User: The target is a ketosteroid isomerase-like protein from Actinomycetes.

Target sequence: MSGGIEAVADRFFAAVSTGDVETLEAIYRDDVAVWHNYDDVSQSKAESIRLLGWLTRKVGPLNYVEVRRLVLADGFIQQHVVEVAAAAGDPIRMPAMLRVYCDAEQVSRIEEYVDPTPINSLIPAT

Starting nanobody, numbered sequentially along the chain: EVQLVESGGGLVQPGGSLRLSCAASGRSLDFFSSAWYRQAPGKGRELVAGINVFEEQDYADSVKGRFTISRDNAKNTLYLQMNSLRPEDTAVYYCAARFFLFTRLSPGGDEYFKYWGQGTLVTVSS

Predicted starting complex, target first:
């Protein structure tokens, strides 16, 4: 069944990358919790999807590079770098680590460890 | 960096109204969750009202139905309309902002707000 978990992982990050709301609605369990280290808050399904949709509309696709994944019986651990294109110069880079709980079909919990500070450079100056 | 400057405080009679403004400069506020906090003499700062990047609003129970938070993205300004003021609303009111990734206002309290104004005094007295 690890092939099923790999498939869920691939489908999940592809959907997050572009803010693909329909796919995220299908992949998330209704009671999913999405937690981040920087605010110690678990987002609901609706909150997570809304934020990801908004974010990708505002800053463009989230690109996952330098991916290393360890498959577990109840999900996976993934280290990667999130890259976001900048208007000029090199992409913004945010190294991250996630513990994702899932089966072969759906995600039930995400715990993400990231320093989101670099994304601030994409906020328009006034 | 974002700079926040509050205005509109003053002395008002019970039952009166005031509108607080928080002018932001440096970065666009529509990429931030924003809030009004207040601090009465001898008390800690408490959340009054918040608005996230989706323009969803949240209010402390003590002000629900009396206060309205809003954001004018074209003017880069956050507002707090305060109606039916009471002596217990007397406090220094602060405008605060945090990055768009922090969409909930209740959990995490004031420690997750990076940018703060210097405050504007509201006195409600006969």
């Amino acid at each position: 069944m690890s092939g099923g978990i790999e498939a869920v992982a691939d489908r999940f990050f592809a959907a997050v990358s572009t803010g693909d709301v329909e796919t995220l609605e299908a992949i998330y369990r209704d009671d999913v919790a999405v937690w981040h280290n920087y605010d110690d808050v678990s987002q609901s399904k609706a909150e997570s999807i809304r934020l990801l949709g908004w974010l990708t509309r505002k800053v463009g696709p989230l690109n996952y590079v330098e991916v290393r994944r360890l498959v577990l019986a109840d999900g996976f651990i993934q280290q990667h770098v999130v890259e976001v294109a900048a208007a000029a110069g090199d992409p913004i880079r945010m190294p991250a680590m996630l513990r994702v709980y899932c089966d072969a079909e759906q995600v039930s919990r995400i715990e993400e460890y990231v320093d989101p500070t670099p994304i601030n450079s994409l906020i328009p100056a006034t | 960096e974002v700079q926040l400057v509050e205005s509109g405080g003053g002395l008002v009679q019970p039952g009166g109204s005031l509108r607080l403004s928080c002018a932001a400069s440096g970065r666009s506020l529509d990429f931030f969750s924003s809030a009004w906090y207040r601090q009465a003499p001898g008390k800690g700062r408490e959340l009054v009202a918040g608005i996230n990047v989706f323009e969803e609003q949240d209010y402390a129970d003590s002000v629900k139905g009396r206060f309205t938070i809003s954001r004018d993205n074209a003017k880069n300004t956050l507002y707090l309309q305060m109606n039916s003021l009471r002596p217990e609303d007397t406090a220094v009111y602060y405008c605060a902002a945090r990055f768009f990734l922090f969409t909930r206002l209740s959990p995490g309290g004031d420690e997750y707000f990076k940018y703060w104004g210097q405050g504007t005094l509201v006195t409600v007295s006969s």

All structures and binding effects here are a prediction model's presumably reasonable guesses, not measurements.

What does the binder mutant p.Phe99Val/p.Leu101Phe/p.Arg104Lys do?

Model: Predicted affinity is about the same, so the starting design remains the reference. Phe101 adds target Ile119 to leucine's partners, while the smaller Val99 nearly loses target Asn120 and Ile123. Lys104 keeps the positive charge and the salt bridge to target Glu47, but binder Asp30 loses its bridge to target Lys58. Gains and losses may cancel.

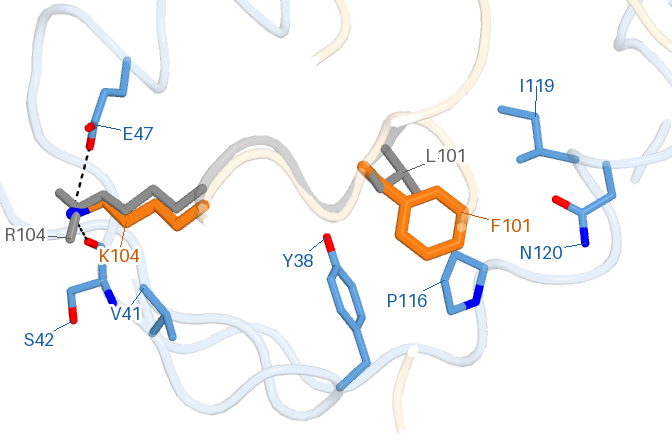
The swaps p.Leu101Phe/p.Arg104Lys near target Tyr38, Glu47 and Ile119, with old side chains gray, new ones orange and target residues blue. Throughout, dashed lines are the polar contacts of just the one model drawn; the text counts only contacts that most of the models share.

User: What about p.Glu56Asp/p.Phe99Val/p.Gly108Ile?

Model: The modelled interaction gets stronger, and this mutant becomes the reference. The shorter Asp56 keeps the salt bridge to target Arg50 without lying against it. Val99 only grazes target Asn120, and position 108 has no lasting target contact before or after. These contacts do not explain the gain.

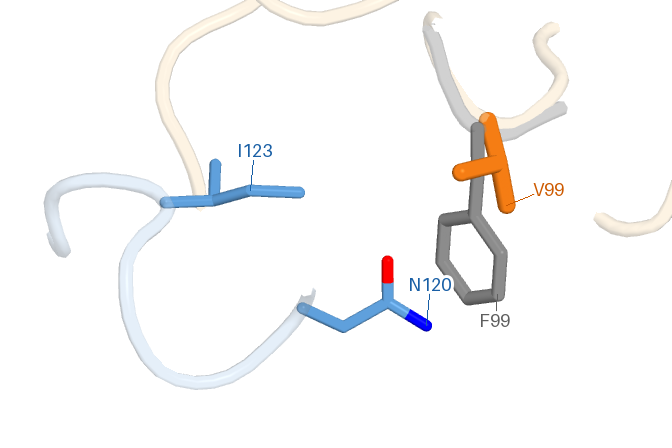
The swap p.Phe99Val beside target Asn120 and Ile123.

User: How does p.Val53Tyr/p.Val99Ala/p.Phe100Ile compare?

Model: Predicted affinity is much lower. Tyr53 keeps target Trp54 and adds Leu51, while position 99 stays marginal. Ile100 retains target Trp54 and Ile119 but trades Leu55 for Ile123. A branched chain may fit this hydrophobic patch less well than a flat ring, or tyrosine may be too bulky at 53.

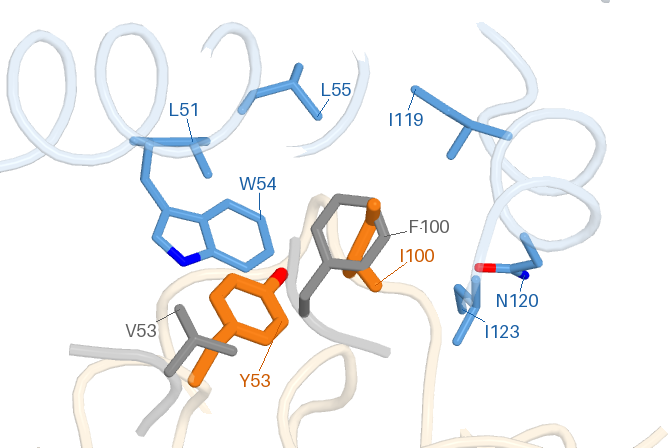
The swaps p.Val53Tyr/p.Phe100Ile among target Leu51, Trp54, Leu55 and Ile119.

User: And p.Arg27Ile/p.Ser28Trp/p.Arg104Leu?

Model: The modelled interaction is about as strong as before, and the reference stays. The binder shifts, with Ile27 giving up arginine's hydrogen bond to the target Ile123 backbone and Trp28 bonding to the backbone of target Leu122 instead of Pro124. Leu104 still rests on target Val41 but cannot pair with Glu47, suggesting that this salt bridge is dispensable or compensated.

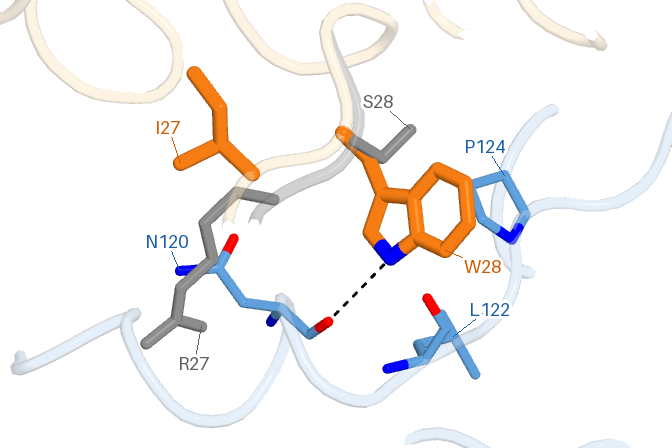
The swaps p.Arg27Ile/p.Ser28Trp near target Asn120, Leu122 and Pro124, with the old binder laid onto the new pose.

User: What happens with p.Asp56Asn/p.Leu101Phe/p.Phe102Met?

Model: This gives a weaker modelled interaction. Neutral Asn56 loses the salt bridge to target Arg50, and Met102 gives up the ring's packing against target Tyr38 and Asp39. Phe101 again reaches target Ile119, and binder Asp30 again loses target Lys58. The lost charge pairs and packing could each contribute.

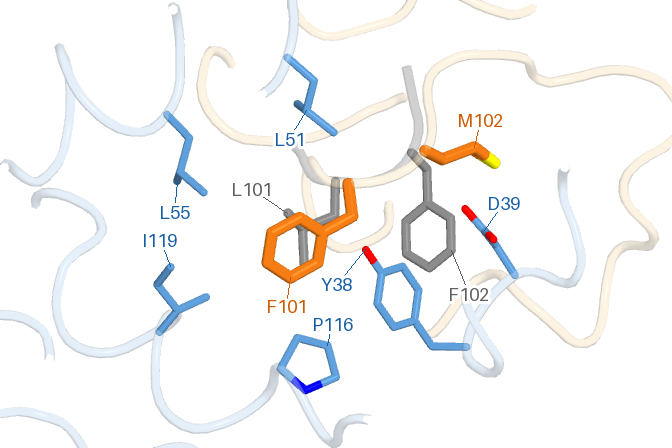
The swaps p.Leu101Phe/p.Phe102Met with target Tyr38, Asp39, Pro116 and Ile119.

User: What does p.Arg27Lys/p.Arg104His/p.Tyr112Phe do?

Model: It leaves predicted affinity essentially unchanged and is not carried forward. Lys27 reproduces arginine's contacts with target Ile123, and Phe112 settles against target Asp39, which tyrosine only brushes. His104 keeps target Val41 but loses the bonds to Ser42 and Glu47, another hint that they are not essential.

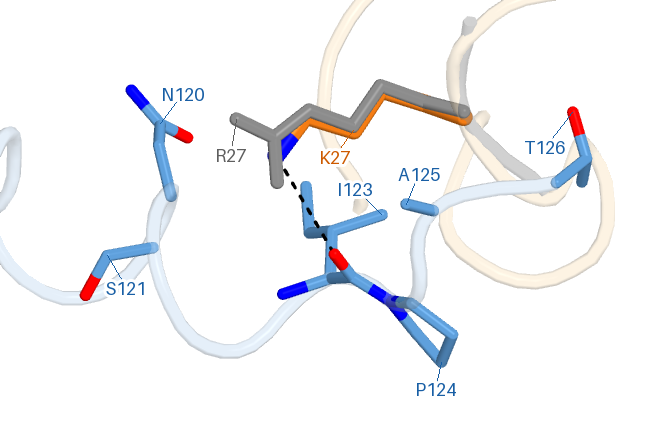
The swap p.Arg27Lys beside the target stretch from Asn120 to Thr126.

User: How about p.Arg27His/p.Phe31Asp/p.Leu101Ser?

Model: The modelled interaction gets much weaker. The binder cannot be placed reliably, so its new contacts are unknown. In the reference, Arg27 bonds to target Ile123, Phe31 lies against target Trp54, Lys58, Ile123 and Pro124, and Leu101 meets target Tyr38 and Pro116. Replacing two hydrophobic side chains with small polar ones plausibly removes important anchors.

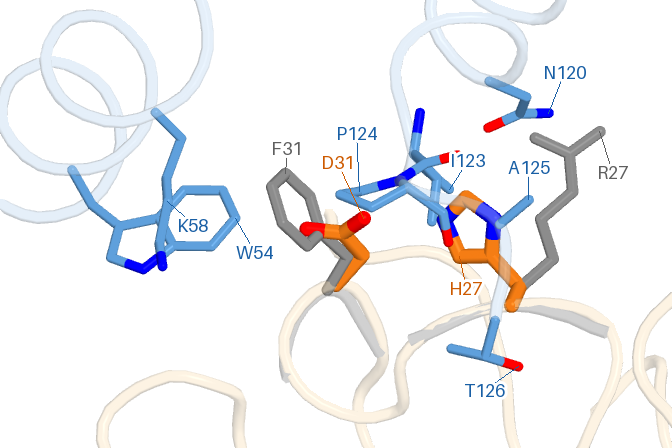
The swaps p.Arg27His/p.Phe31Asp laid onto the earlier design's pose, near target Trp54, Lys58 and Ile123.

User: And p.Phe31Met/p.Val53Ala/p.Phe100Tyr?

Model: Predicted affinity is far lower than the reference's. Met31 and Ala53 still touch target Trp54, but the binder moves, and Tyr100 sits at target Tyr38 and Pro116 instead of Trp54, Leu55 and Ile119. Its hydroxyl may be poorly suited to that greasy patch. Binder Gly26 and Arg27 also lose their hydrogen bonds to the target's tail.

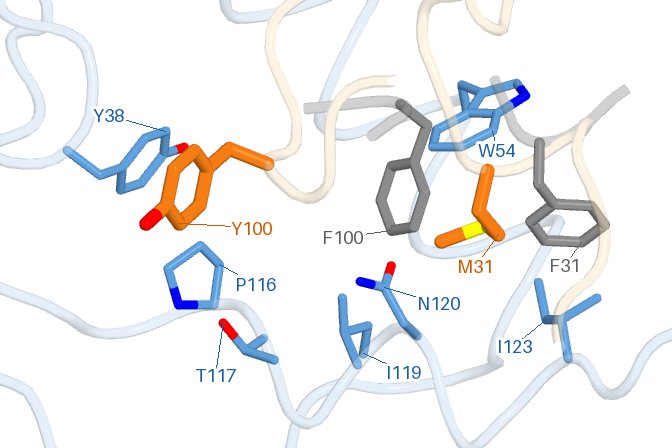
The swaps p.Phe31Met/p.Phe100Tyr with target Tyr38, Trp54, Pro116 and Ile123.

User: What comes of p.Phe100Thr/p.Leu101Tyr/p.Tyr112Thr?

Model: The modelled interaction weakens. Thr100 merely brushes target Leu51, giving up the ring's hydrophobic contacts. Tyr101 leaves target Tyr38 and Pro116 to lie on Ile119 and hydrogen-bond to Asn120, while Thr112 loses a faint contact with target Asp39. The likely cost is that nothing takes over from Phe100 at target Trp54 and Leu55.

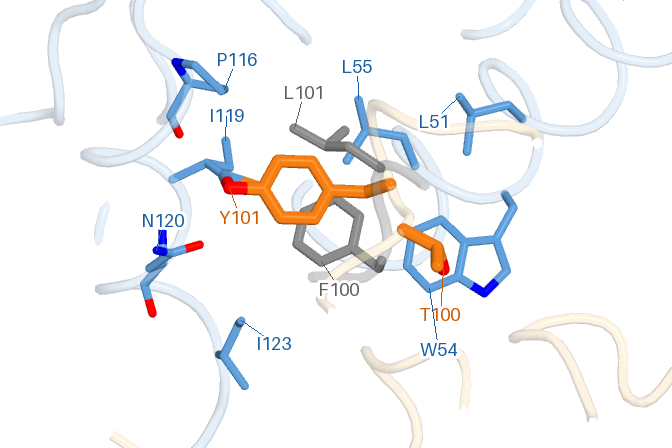
The swaps p.Phe100Thr/p.Leu101Tyr near target Leu51, Trp54, Ile119 and Asn120.

User: How does p.Phe54Gln/p.Phe102Asn/p.Arg104Asn fare?

Model: It has much lower predicted affinity. Binder Gln54 bonds to the target Arg50 backbone but loses Leu51. Asn102 exchanges packing on target Tyr38 and Asp39 for hydrogen bonds to Asp39, and Asn104 loses the bridge to target Glu47. Binder Arg27 also lets go of target Ile123. The new polar bonds may not repay the lost packing and the cost of shedding water.

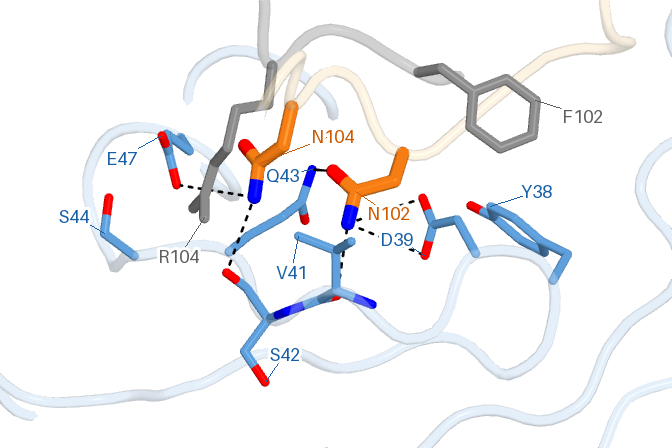
The swaps p.Phe102Asn/p.Arg104Asn beside target Asp39, Val41, Ser42 and Glu47.

User: What about p.Arg98Phe/p.Phe100Gly/p.Phe102Ser?

Model: Predicted affinity is higher, making this the new reference. The pose shifts, and Phe98 lies against target Tyr38 and Asp39, whereas Arg98 has no stable partner. Gly100 and Ser102 touch the target only lightly. Binder Leu101 now covers target Leu51, Trp54 and Leu55, and its backbone bonds to target Tyr38 and Gln43.

Glycine's flexibility may let CDR3 rearrange so that Leu101 takes over from Phe100, and Phe98 from Phe102, though no swap is tested alone.

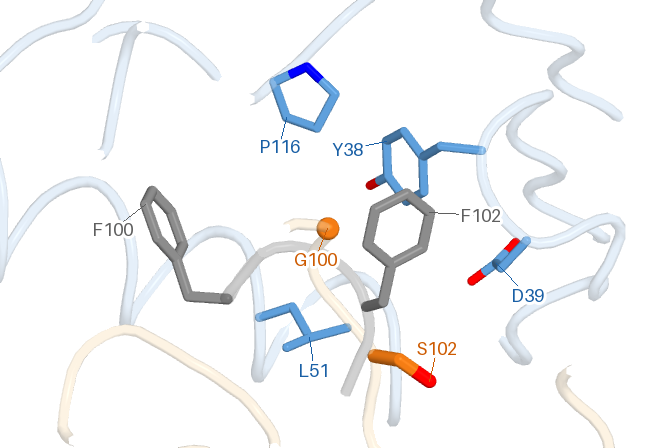
The swaps p.Phe100Gly/p.Phe102Ser near target Tyr38, Asp39, Leu51 and Pro116, with the old binder laid onto the new pose.

User: And p.Val53Met/p.Phe54Tyr/p.Leu101Ala?

Model: Here the modelled interaction gets weaker. Met53 stays on target Trp54, and binder Tyr54 trades packing on target Leu51 for a bond to its backbone. Ala101 keeps target Leu51 but loses Trp54, Leu55 and the bond to Gln43, while binder Thr103 loses target Glu47. A methyl group is probably too small to cover the helix face as leucine does.

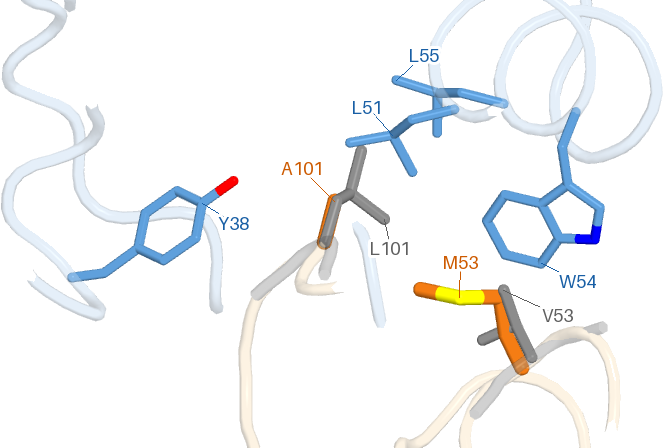
The swaps p.Val53Met/p.Leu101Ala with target Tyr38, Leu51, Trp54 and Leu55.

User: What does p.Gly26Asp/p.Arg27Ile/p.Asp56Thr do?

Model: Predicted affinity holds about level, so the reference stands. Two loosely engaged positions now meet target Asn120, Asp26 through a backbone hydrogen bond and Ile27 through packing. Thr56 loses the salt bridge to target Arg50, which is either a minor contributor or offset by those gains.

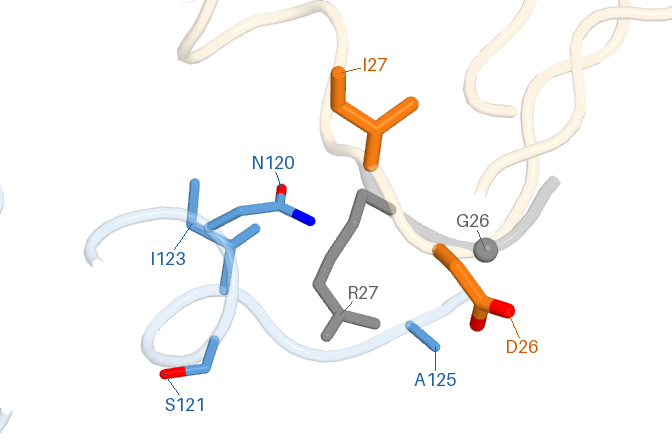
The swaps p.Gly26Asp/p.Arg27Ile beside target Asn120, Ile123 and Ala125.

User: How about p.Arg27His/p.Phe32Leu/p.Gly100Val?

Model: The result is a far weaker modelled interaction. His27 gains hydrogen bonds to target Asn120 as Leu32 nearly loses that residue. Val100 presses on target Tyr38 and Pro116, which glycine only skims, but binder Phe98 loses target Tyr38 and Asp39, and Leu101 loses its bond to target Gln43. A branched side chain at 100 may disrupt the rearranged loop.

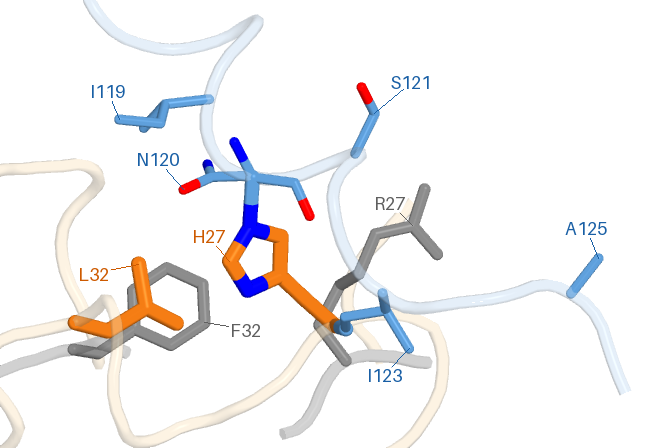
The swaps p.Arg27His/p.Phe32Leu near target Ile119, Asn120 and Ile123.

User: What happens with p.Phe31Tyr/p.Val99Asn/p.Tyr112Ser?

Model: Predicted affinity falls sharply. In a shifted pose, Tyr31 keeps target Lys58 and Ile123 but loses Trp54, Val59 and Ile119, perhaps because its hydroxyl resists burial there. Asn99 rests on target Pro116, while the small Ser112 loses all of tyrosine's packing on target Tyr38, Asp39 and Asp40. Binder Leu101 also slips off target Trp54.

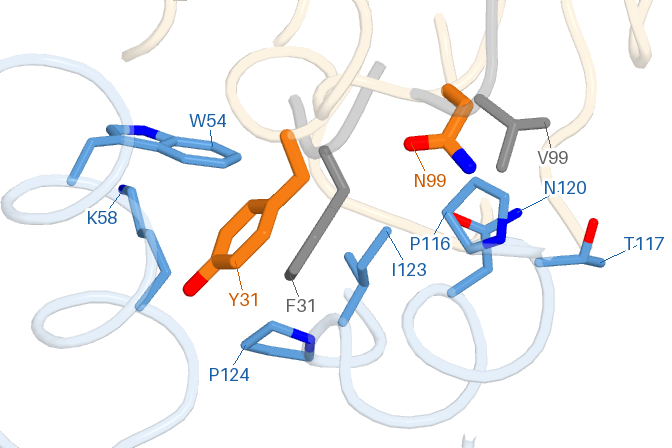
The swaps p.Phe31Tyr/p.Val99Asn with target Trp54, Lys58, Pro116 and Ile123.

User: And p.Asp30Ser/p.Val53Pro/p.Phe54Leu?

Model: The modelled interaction strengthens, and these swaps join the reference. Ser30 gives up the salt bridge to target Lys58. Pro53 keeps target Trp54, and binder Leu54 keeps target Arg50, Leu51 and Trp54. Elsewhere, Ser28 gains packing on target Ile123 and Ser102 a hydrogen bond to target Asp39. Proline might stiffen CDR2 in a useful shape, but the contacts do not settle the cause.

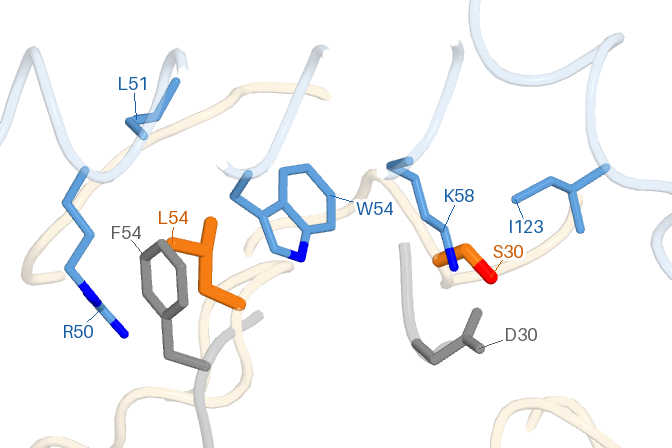
The swaps p.Asp30Ser/p.Phe54Leu near target Arg50, Leu51, Trp54 and Lys58.

User: Which design is best overall?

Model: The one combining p.Glu56Asp/p.Phe99Val/p.Gly108Ile, p.Arg98Phe/p.Phe100Gly/p.Phe102Ser and p.Asp30Ser/p.Val53Pro/p.Phe54Leu. Its predicted affinity is much higher than the starting nanobody's, and its interface is modelled with confidence.

Final sequence: EVQLVESGGGLVQPGGSLRLSCAASGRSLSFFSSAWYRQAPGKGRELVAGINPLEDQDYADSVKGRFTISRDNAKNTLYLQMNSLRPEDTAVYYCAAFVGLSTRLSPIGDEYFKYWGQGTLVTVSS

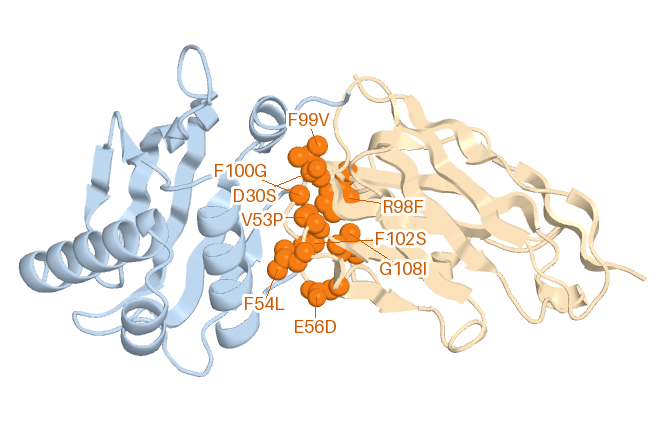
The whole final complex, with the target pale blue, the binder pale orange and side chains that differ from the start as orange spheres.

User: What does this target want from a binder?

Model: The predictions favor hydrophobic cover around target Trp54. Binder Phe31 spans target Trp54, Val59, Ile119 and Ile123, Leu101 covers target Leu51, Trp54 and Leu55, and binder Pro53 and Leu54 add nonpolar contacts on the same helix. They also favor glycine at 100, apparently to let the Leu101 backbone bond to target Tyr38 and Gln43, with aromatic Phe98 and Tyr112 and small, polar Ser102 around target Asp39. Salt bridges from binder positions 30, 56 and 104 look negotiable.

Because swaps always come in groups, these preferences are inferences. The predictions argue against replacing Phe31, even with methionine or tyrosine, and against shrinking Leu101 or Tyr112. They also disfavor a branched side chain at 100, or removing a hydrophobic anchor when no other residue takes its place.